Substitutions in a minibinder against a cyanobacterial DUF433 protein

The target was a DUF433 domain-containing protein from unclassified Cyanobacteriota.

Target sequence: MQPFTRITCDSEFMAGKPCIRHLPITVETIISMMASHYSTAEIRQTYPELEEADFKEVIAYAKWRIQETNPIDIGNKKVEKICESAT

Starting binder: SEKNKEIKKELTELIASFKKGFYELKKSKNKKKIKKKFEKSSKKRMKELKELVKKSDDEEVKLLWELLEIFAYVFFKKYD

Structure prediction before any mutation:
């Protein structure tokens, strides 16, 4: 069970991808934009619904996913996805 | 502000380097060699950036540092 209130994982919404507060905005998308030189201000211009606290929880969620489960098993799937989305 | 802009640039460039390195790891038969190459090129730079990040009040600088740590952790720990 994840302790993050701003991250929604609903199998019937966005194909179960982790999203921001049931908005059609995935964790993957935000990480990819931050890694591609977009400032949080620029991201919020694209997605005005986002709040400053959402960015903090997106990063904390990604870090928690890596540290919460067996570190050896995480990287084969969840970590590759995080890294690919940052392209 | 100009210092924070430079720090953000260097953080995102290093993240991009790890992203490219993941593709090398996926194709490599000798993942230890690729990890050693990236350790040599990145360790000193990350140490210097960490000190700059500690001094910064910019929230985005701290977010990008956390993201860099995620990419580095995955890169060095997961691809055995």
């Amino acid at each position: 069970m994840q302790p993050f209130t701003r991250i929604t994982c609903d199998s019937e919404f966005m194909a179960g991808k982790p999203c921001i507060r049931h908005l059609p905005i995935t964790v993957e998308t935000i990480i990819s934009m931050m890694a591609s030189h977009y400032s949080t201000a620029e991201i919020r211009q694209t997605y005005p619904e986002l709040e400053e606290a959402d960015f903090k929880e997106v990063i904390a969620y990604a870090k928690w996913r890596i540290q919460e489960t067996n570190p050896i098993d995480i990287g084969n799937k969840k970590v590759e996805k995080i890294c690919e989305s940052a392209t | 502000s100009e210092k924070n802009k430079e720090i953000k640039k260097e953080l995102t460039e290093l993240i991009a380097s790890f992203k490219k390195g993941f593709y090398e790891l996926k194709k490599s038969k000798n993942k230890k060699k690729i990890k050693k190459k990236f350790e040599k090129s990145s360790k000193k730079r990350m140490k210097e950036l960490k000190e700059l990040v500690k001094k910064s009040d910019d929230e985005e600088v701290k977010l990008l540092w956390e993201l860099l740590e995620i990419f580095a952790y995955v890169f060095f720990k997961k691809y055995d």

All structures here came from modelling, and all effects on binding were predicted from those models rather than measured.

1. The first mutant put F22M, L63F and L67E into the starting binder, the initial reference. F22 had no steady target contact, L63 lay against target F55, K56 and I59, and L67 against target M34, A35 and I59. The predicted effect was much weaker binding. No reliable pose emerged. A charge on that greasy patch was a plausible culprit, but L67E was never tested alone.

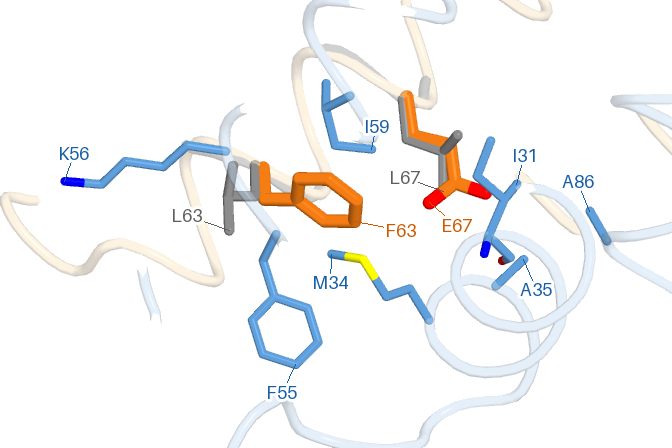
L63F and L67E laid onto the earlier design's pose near target M34, A35, F55 and I59, with old side chains gray, new ones orange and target residues blue. Here and below, any dashes link polar atoms that lie close in one sampled model; the text counts only contacts that most of the models share.

2. A16D replaced an alanine in the binder's first helix that had no lasting target contact. With this substitution, affinity was predicted to rise. The aspartate hydrogen-bonded to target H37, probably giving that loop histidine an acceptor the methyl group could not supply. This mutant became the reference.

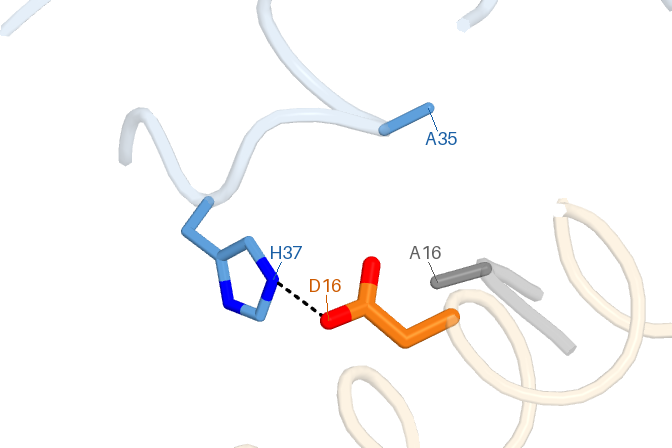
A16D beside target A35 and H37.

3. Next came K19Q, L63A and Y79H. K19 had hydrogen-bonded to the backbone of target A35, L63 had rested on target M34, F55, K56 and I59, and Y79 on target N76. In silico, the trio lowered affinity sharply. The binder could not be placed with confidence. Shortening the lysine or hollowing out the leucine contact could each have contributed.

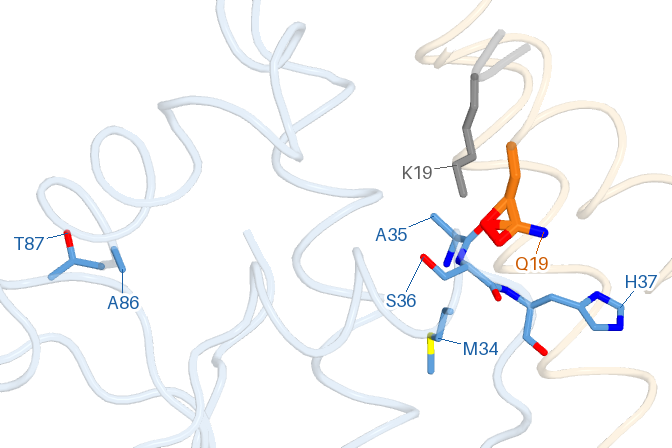
K19Q near target A35, S36 and H37.

4. L63F, E66D and I70V all fell in the binder's third helix. L63 occupied its hydrophobic patch, E66 touched target I59 and paired with target K63, and I70 sat against target A62, K63 and I66. The modelled result was far weaker binding. There was no dependable pose, though the shorter side chains at 66 and 70 may have fallen short of their partners.

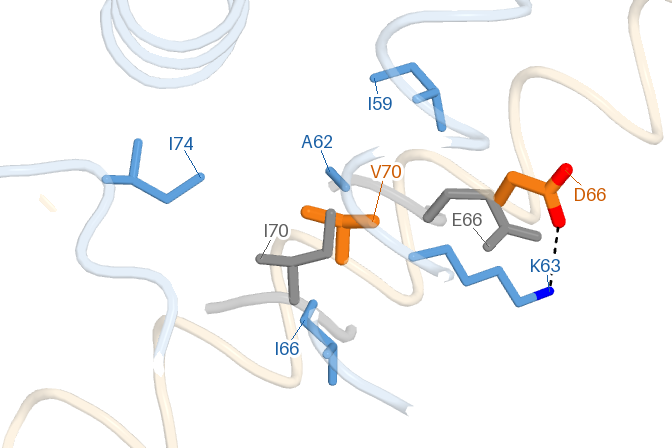
I70V and E66D near target I59, A62, K63 and I66.

5. E60H changed a glutamate that leaned on target S39 and hydrogen-bonded to the backbone of target T40. A binder carrying it was expected to lose much of its affinity. No convincing pose remained. Backbone NH groups suit a carboxylate, and a shorter, mostly neutral histidine was presumably a poor substitute.

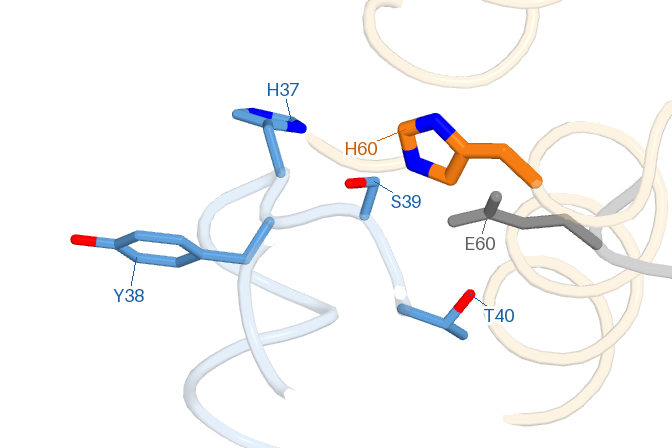
E60H beside target Y38, S39 and T40.

6. This mutant combined F22Q, L63F and E69D. In the reference, F22 touched target C83, L63 covered the patch around target F55, and E69 formed a salt bridge with target K63. In silico, affinity fell steeply. The model gave no trustworthy arrangement, so the loss could not be divided among a polar residue at 22, a bulkier one at 63 and a shorter acid at 69.

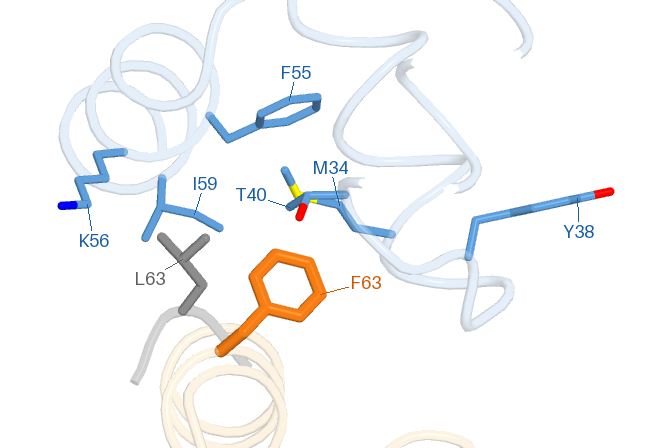
L63F near target M34, F55, K56 and I59.

7. F22Y, K26N and E60Y altered residues that had, respectively, touched target C83, paired with target E84, and held target S39 and the T40 backbone. Their predicted effect was much weaker binding. The pose was uncertain. Losing the carboxylate at 60 would fit the E60H result, although the other substitutions may have mattered too.

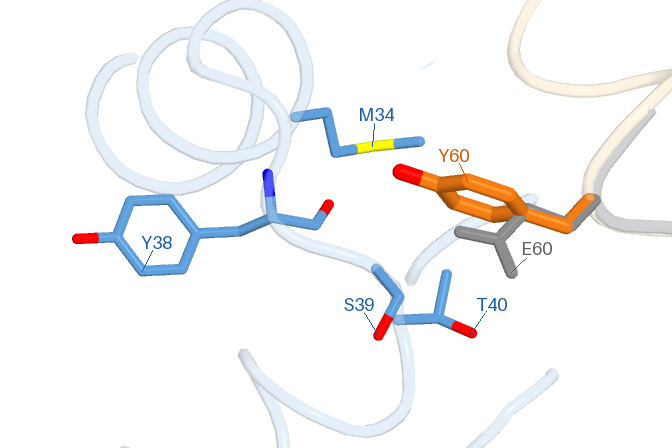
E60Y laid onto the earlier design's pose near target Y38, S39 and T40.

8. E2L changed a residue at the start of the binder's first helix with no steady hold on the target. With leucine there, affinity was expected to stay about level. The leucine found no partner either, probably because it was too far from the interface. The reference was kept.

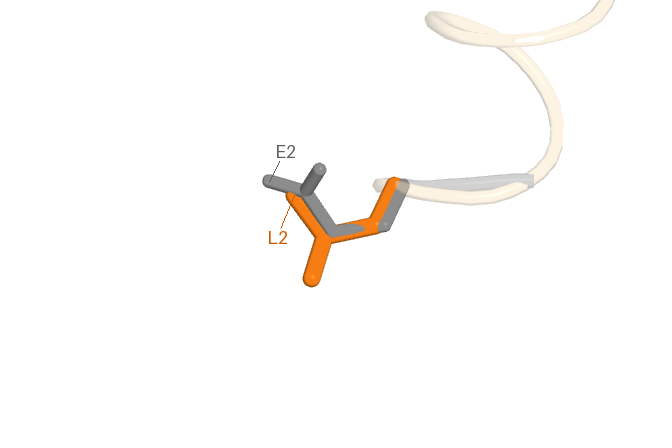
E2L, with no target residue close enough to be drawn.

9. K19V removed the binder lysine that hydrogen-bonded to the backbone of target A35. In silico, this lowered affinity greatly. No credible pose was found. Valine could neither reach as far nor donate a side-chain hydrogen bond, and it is also less comfortable in a helix. Any of these might have been responsible.

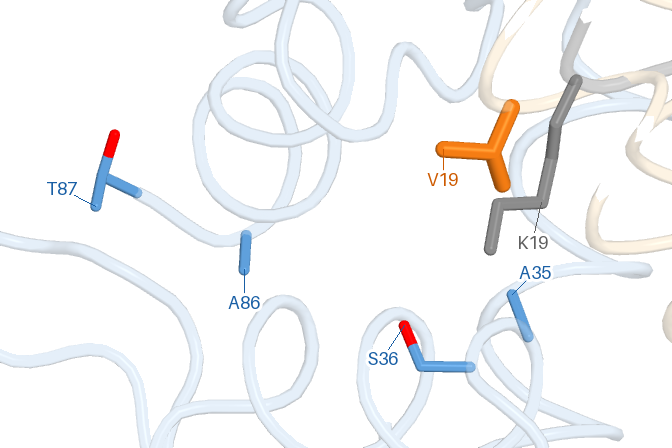
K19V near target A35 and S36.

10. F22W enlarged the binder ring that rested on target C83. The predicted effect was weaker binding. The tryptophan made no steady target contact, so the indole may have fitted poorly in this reference, where phenylalanine had been in touch with the target. It was not retained.

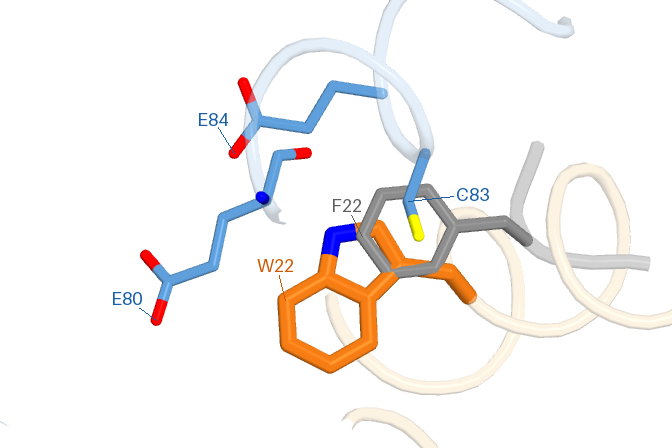
F22W near target E80, C83 and E84.

11. T12H replaced a binder threonine that by now only grazed target H37. With histidine in its place, affinity was predicted to increase. The new ring packed against H37, probably offering a broader, flatter surface than threonine had. This mutant, carrying A16D and T12H, became the reference.

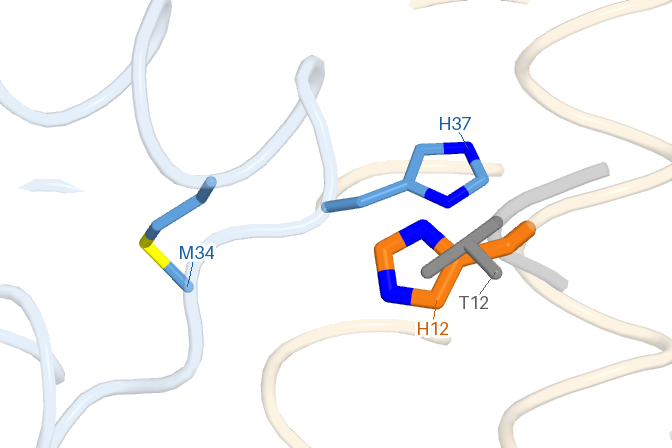
T12H beside target M34 and H37.

12. Y79P altered the binder's tail, where the tyrosine had no persistent target contact in the new reference. In silico, affinity was essentially unchanged. The pose shifted, but proline made no contact either, and a terminal loop could presumably accept its restricted backbone. The substitution was not kept.

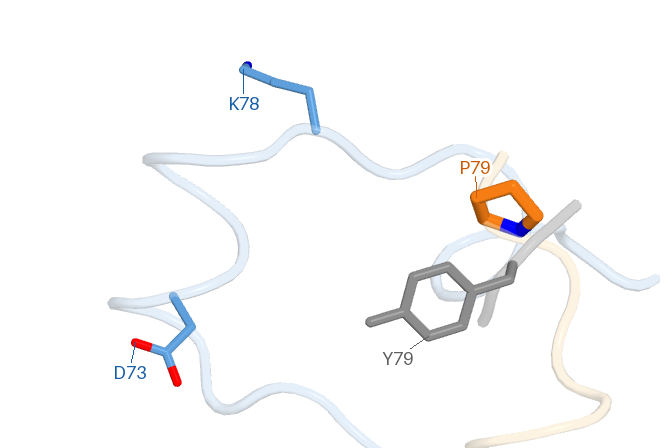
Y79P near target D73 and K78.

13. F22W, I70M and K78E came together. F22 now had no steady partner, I70 lay against target A62, K63 and I66, and binder K78 brushed target N70 and P71. Binding was predicted to be neither stronger nor weaker. M70 kept the isoleucine's partners, while W22 and E78 had none. Binder I15 lost its contact with target A35, and binder E66 and L67 lost theirs with target I59. Tryptophan may have cost less with the C83 contact already gone, or another substitution may have offset it. The reference stood.

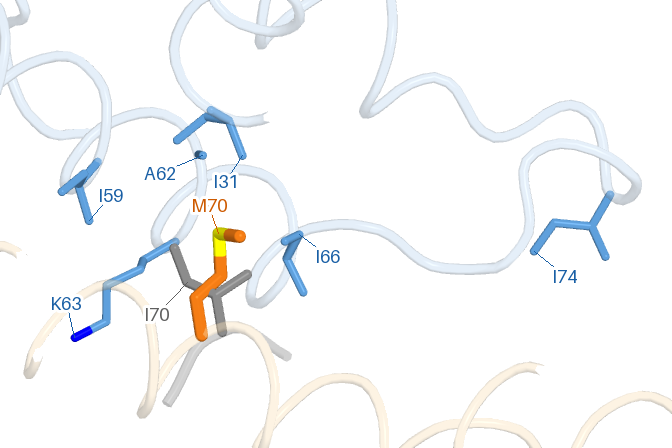
I70M near target A62, K63 and I66.

14. L63F was tried alone, replacing the leucine seated on target M34, F55, K56 and I59. Affinity was expected to fall with this change. The ring kept M34, F55 and K56 but traded I59 for target T40, and binder E60 gained a hydrogen bond to T40. Leucine's branched shape probably suited the patch better. This loss was smaller than in the combinations containing L63F, suggesting that their other substitutions also hurt.

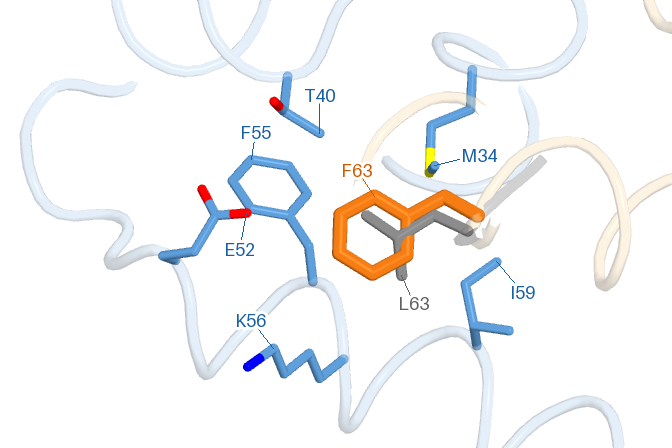
L63F near target M34, T40, F55, K56 and I59.

15. K26R exchanged a binder lysine that had no stable partner in this reference. In silico, affinity held about steady. The arginine formed salt bridges with target E80 and E84, but such pairs, if exposed to water, may barely repay the cost of desolvating and ordering them. Lysine stayed.

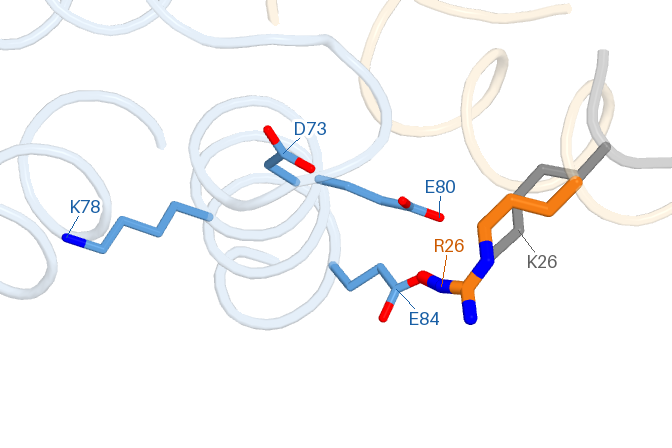
K26R near target E80 and E84.

16. H12Y, F22I and V74A were made together. H12 had rested on target H37, F22 had no steady contact, and V74 had packed against target I66. The predicted effect was stronger binding. Y12 kept the H37 contact, I22 had no partner, A74 only skimmed target I66, and binder I70 lost touch with that residue. A larger ring at 12 may have helped, but the contacts did not explain the gain and no substitution was isolated. All three entered the reference.

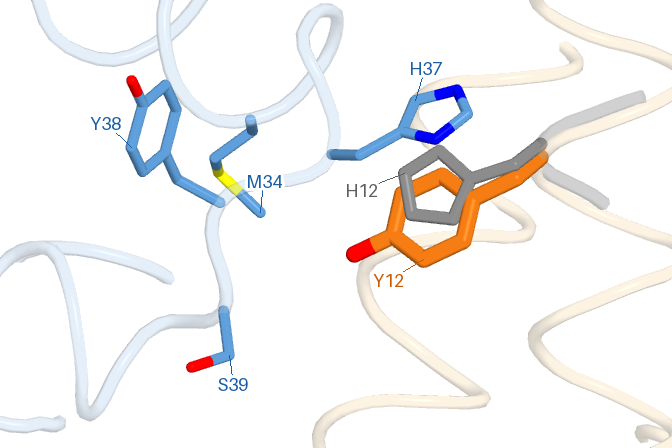
H12Y near target M34, H37 and Y38.

17. Y73M replaced the binder tyrosine lying against target I66 and Q67. With methionine there, affinity was predicted to drop. M73 kept both partners and added target K63, and binder I70 reached target I59. However, the pose shifted, and binder K78 lost both its packing on target I66 and its hydrogen bond to that residue's backbone. The rigid ring may have held this end in position, and it was retained.

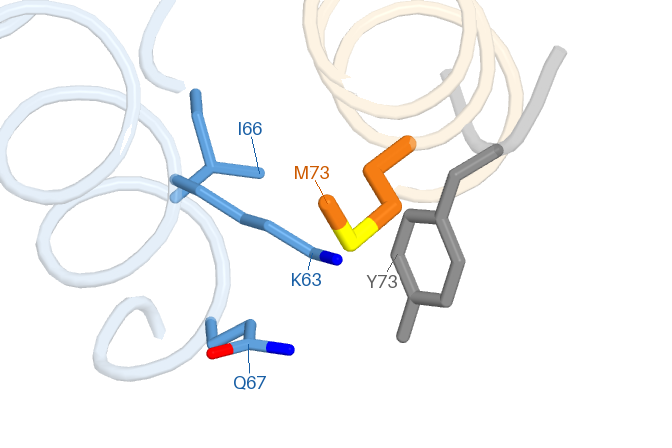
Y73M near target K63, I66 and Q67.

18. E59T changed a binder glutamate that made only glancing contact with target K56. In silico, affinity stayed much the same. Threonine had no steady partner, suggesting that little was left of the salt bridge E59 had made in the starting design. The reference was unchanged.

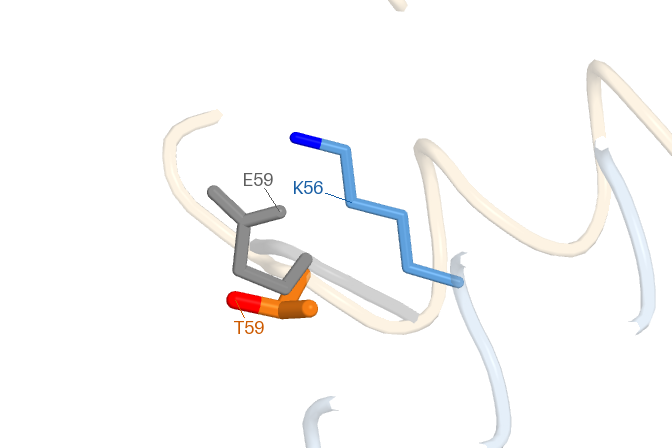
E59T near target K56.

The best design was mutant 16, which differed from the start by T12Y, A16D, F22I and V74A. It had a confidently modelled interface and far stronger predicted binding than the start.

Final binder: SEKNKEIKKELYELIDSFKKGIYELKKSKNKKKIKKKFEKSSKKRMKELKELVKKSDDEEVKLLWELLEIFAYAFFKKYD

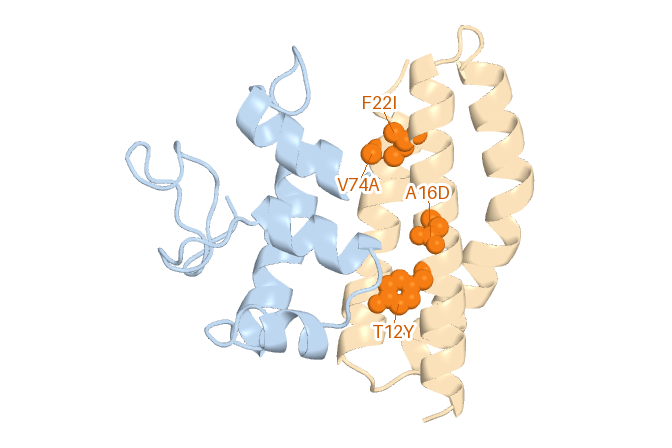
The final complex, with the target pale blue, the binder pale orange and side chains that differ from the start as orange spheres.

Overall, the predictions favored a hydrophobic third helix with polar anchors around it. Binder L63 and L67 covered the patch formed by target I31, M34, A35, F55 and I59, with F71 on target A35 and I70 on target A62 and K63. Leucine was preferred to phenylalanine at 63, and tyrosine to methionine at 73, against target I66 and Q67. Binder E66 and E69 paired with target K63, and binder K78 held the backbone of target I66, though these were never changed alone.

On the first helix, the models favored a ring at 12 and aspartate at 16, both facing target H37. The clearest things to avoid were replacing binder K19 or E60, which hydrogen-bonded to the target backbone at A35 and T40. A charge at 67 and shorter side chains at 63, 66, 69 or 70 were suspect, but only on evidence from combinations. Position 22 accepted isoleucine in a combination, while tryptophan alone was unfavorable. The substitutions tried at 2, 26, 59 and 79 made little predicted difference, even when they added salt bridges.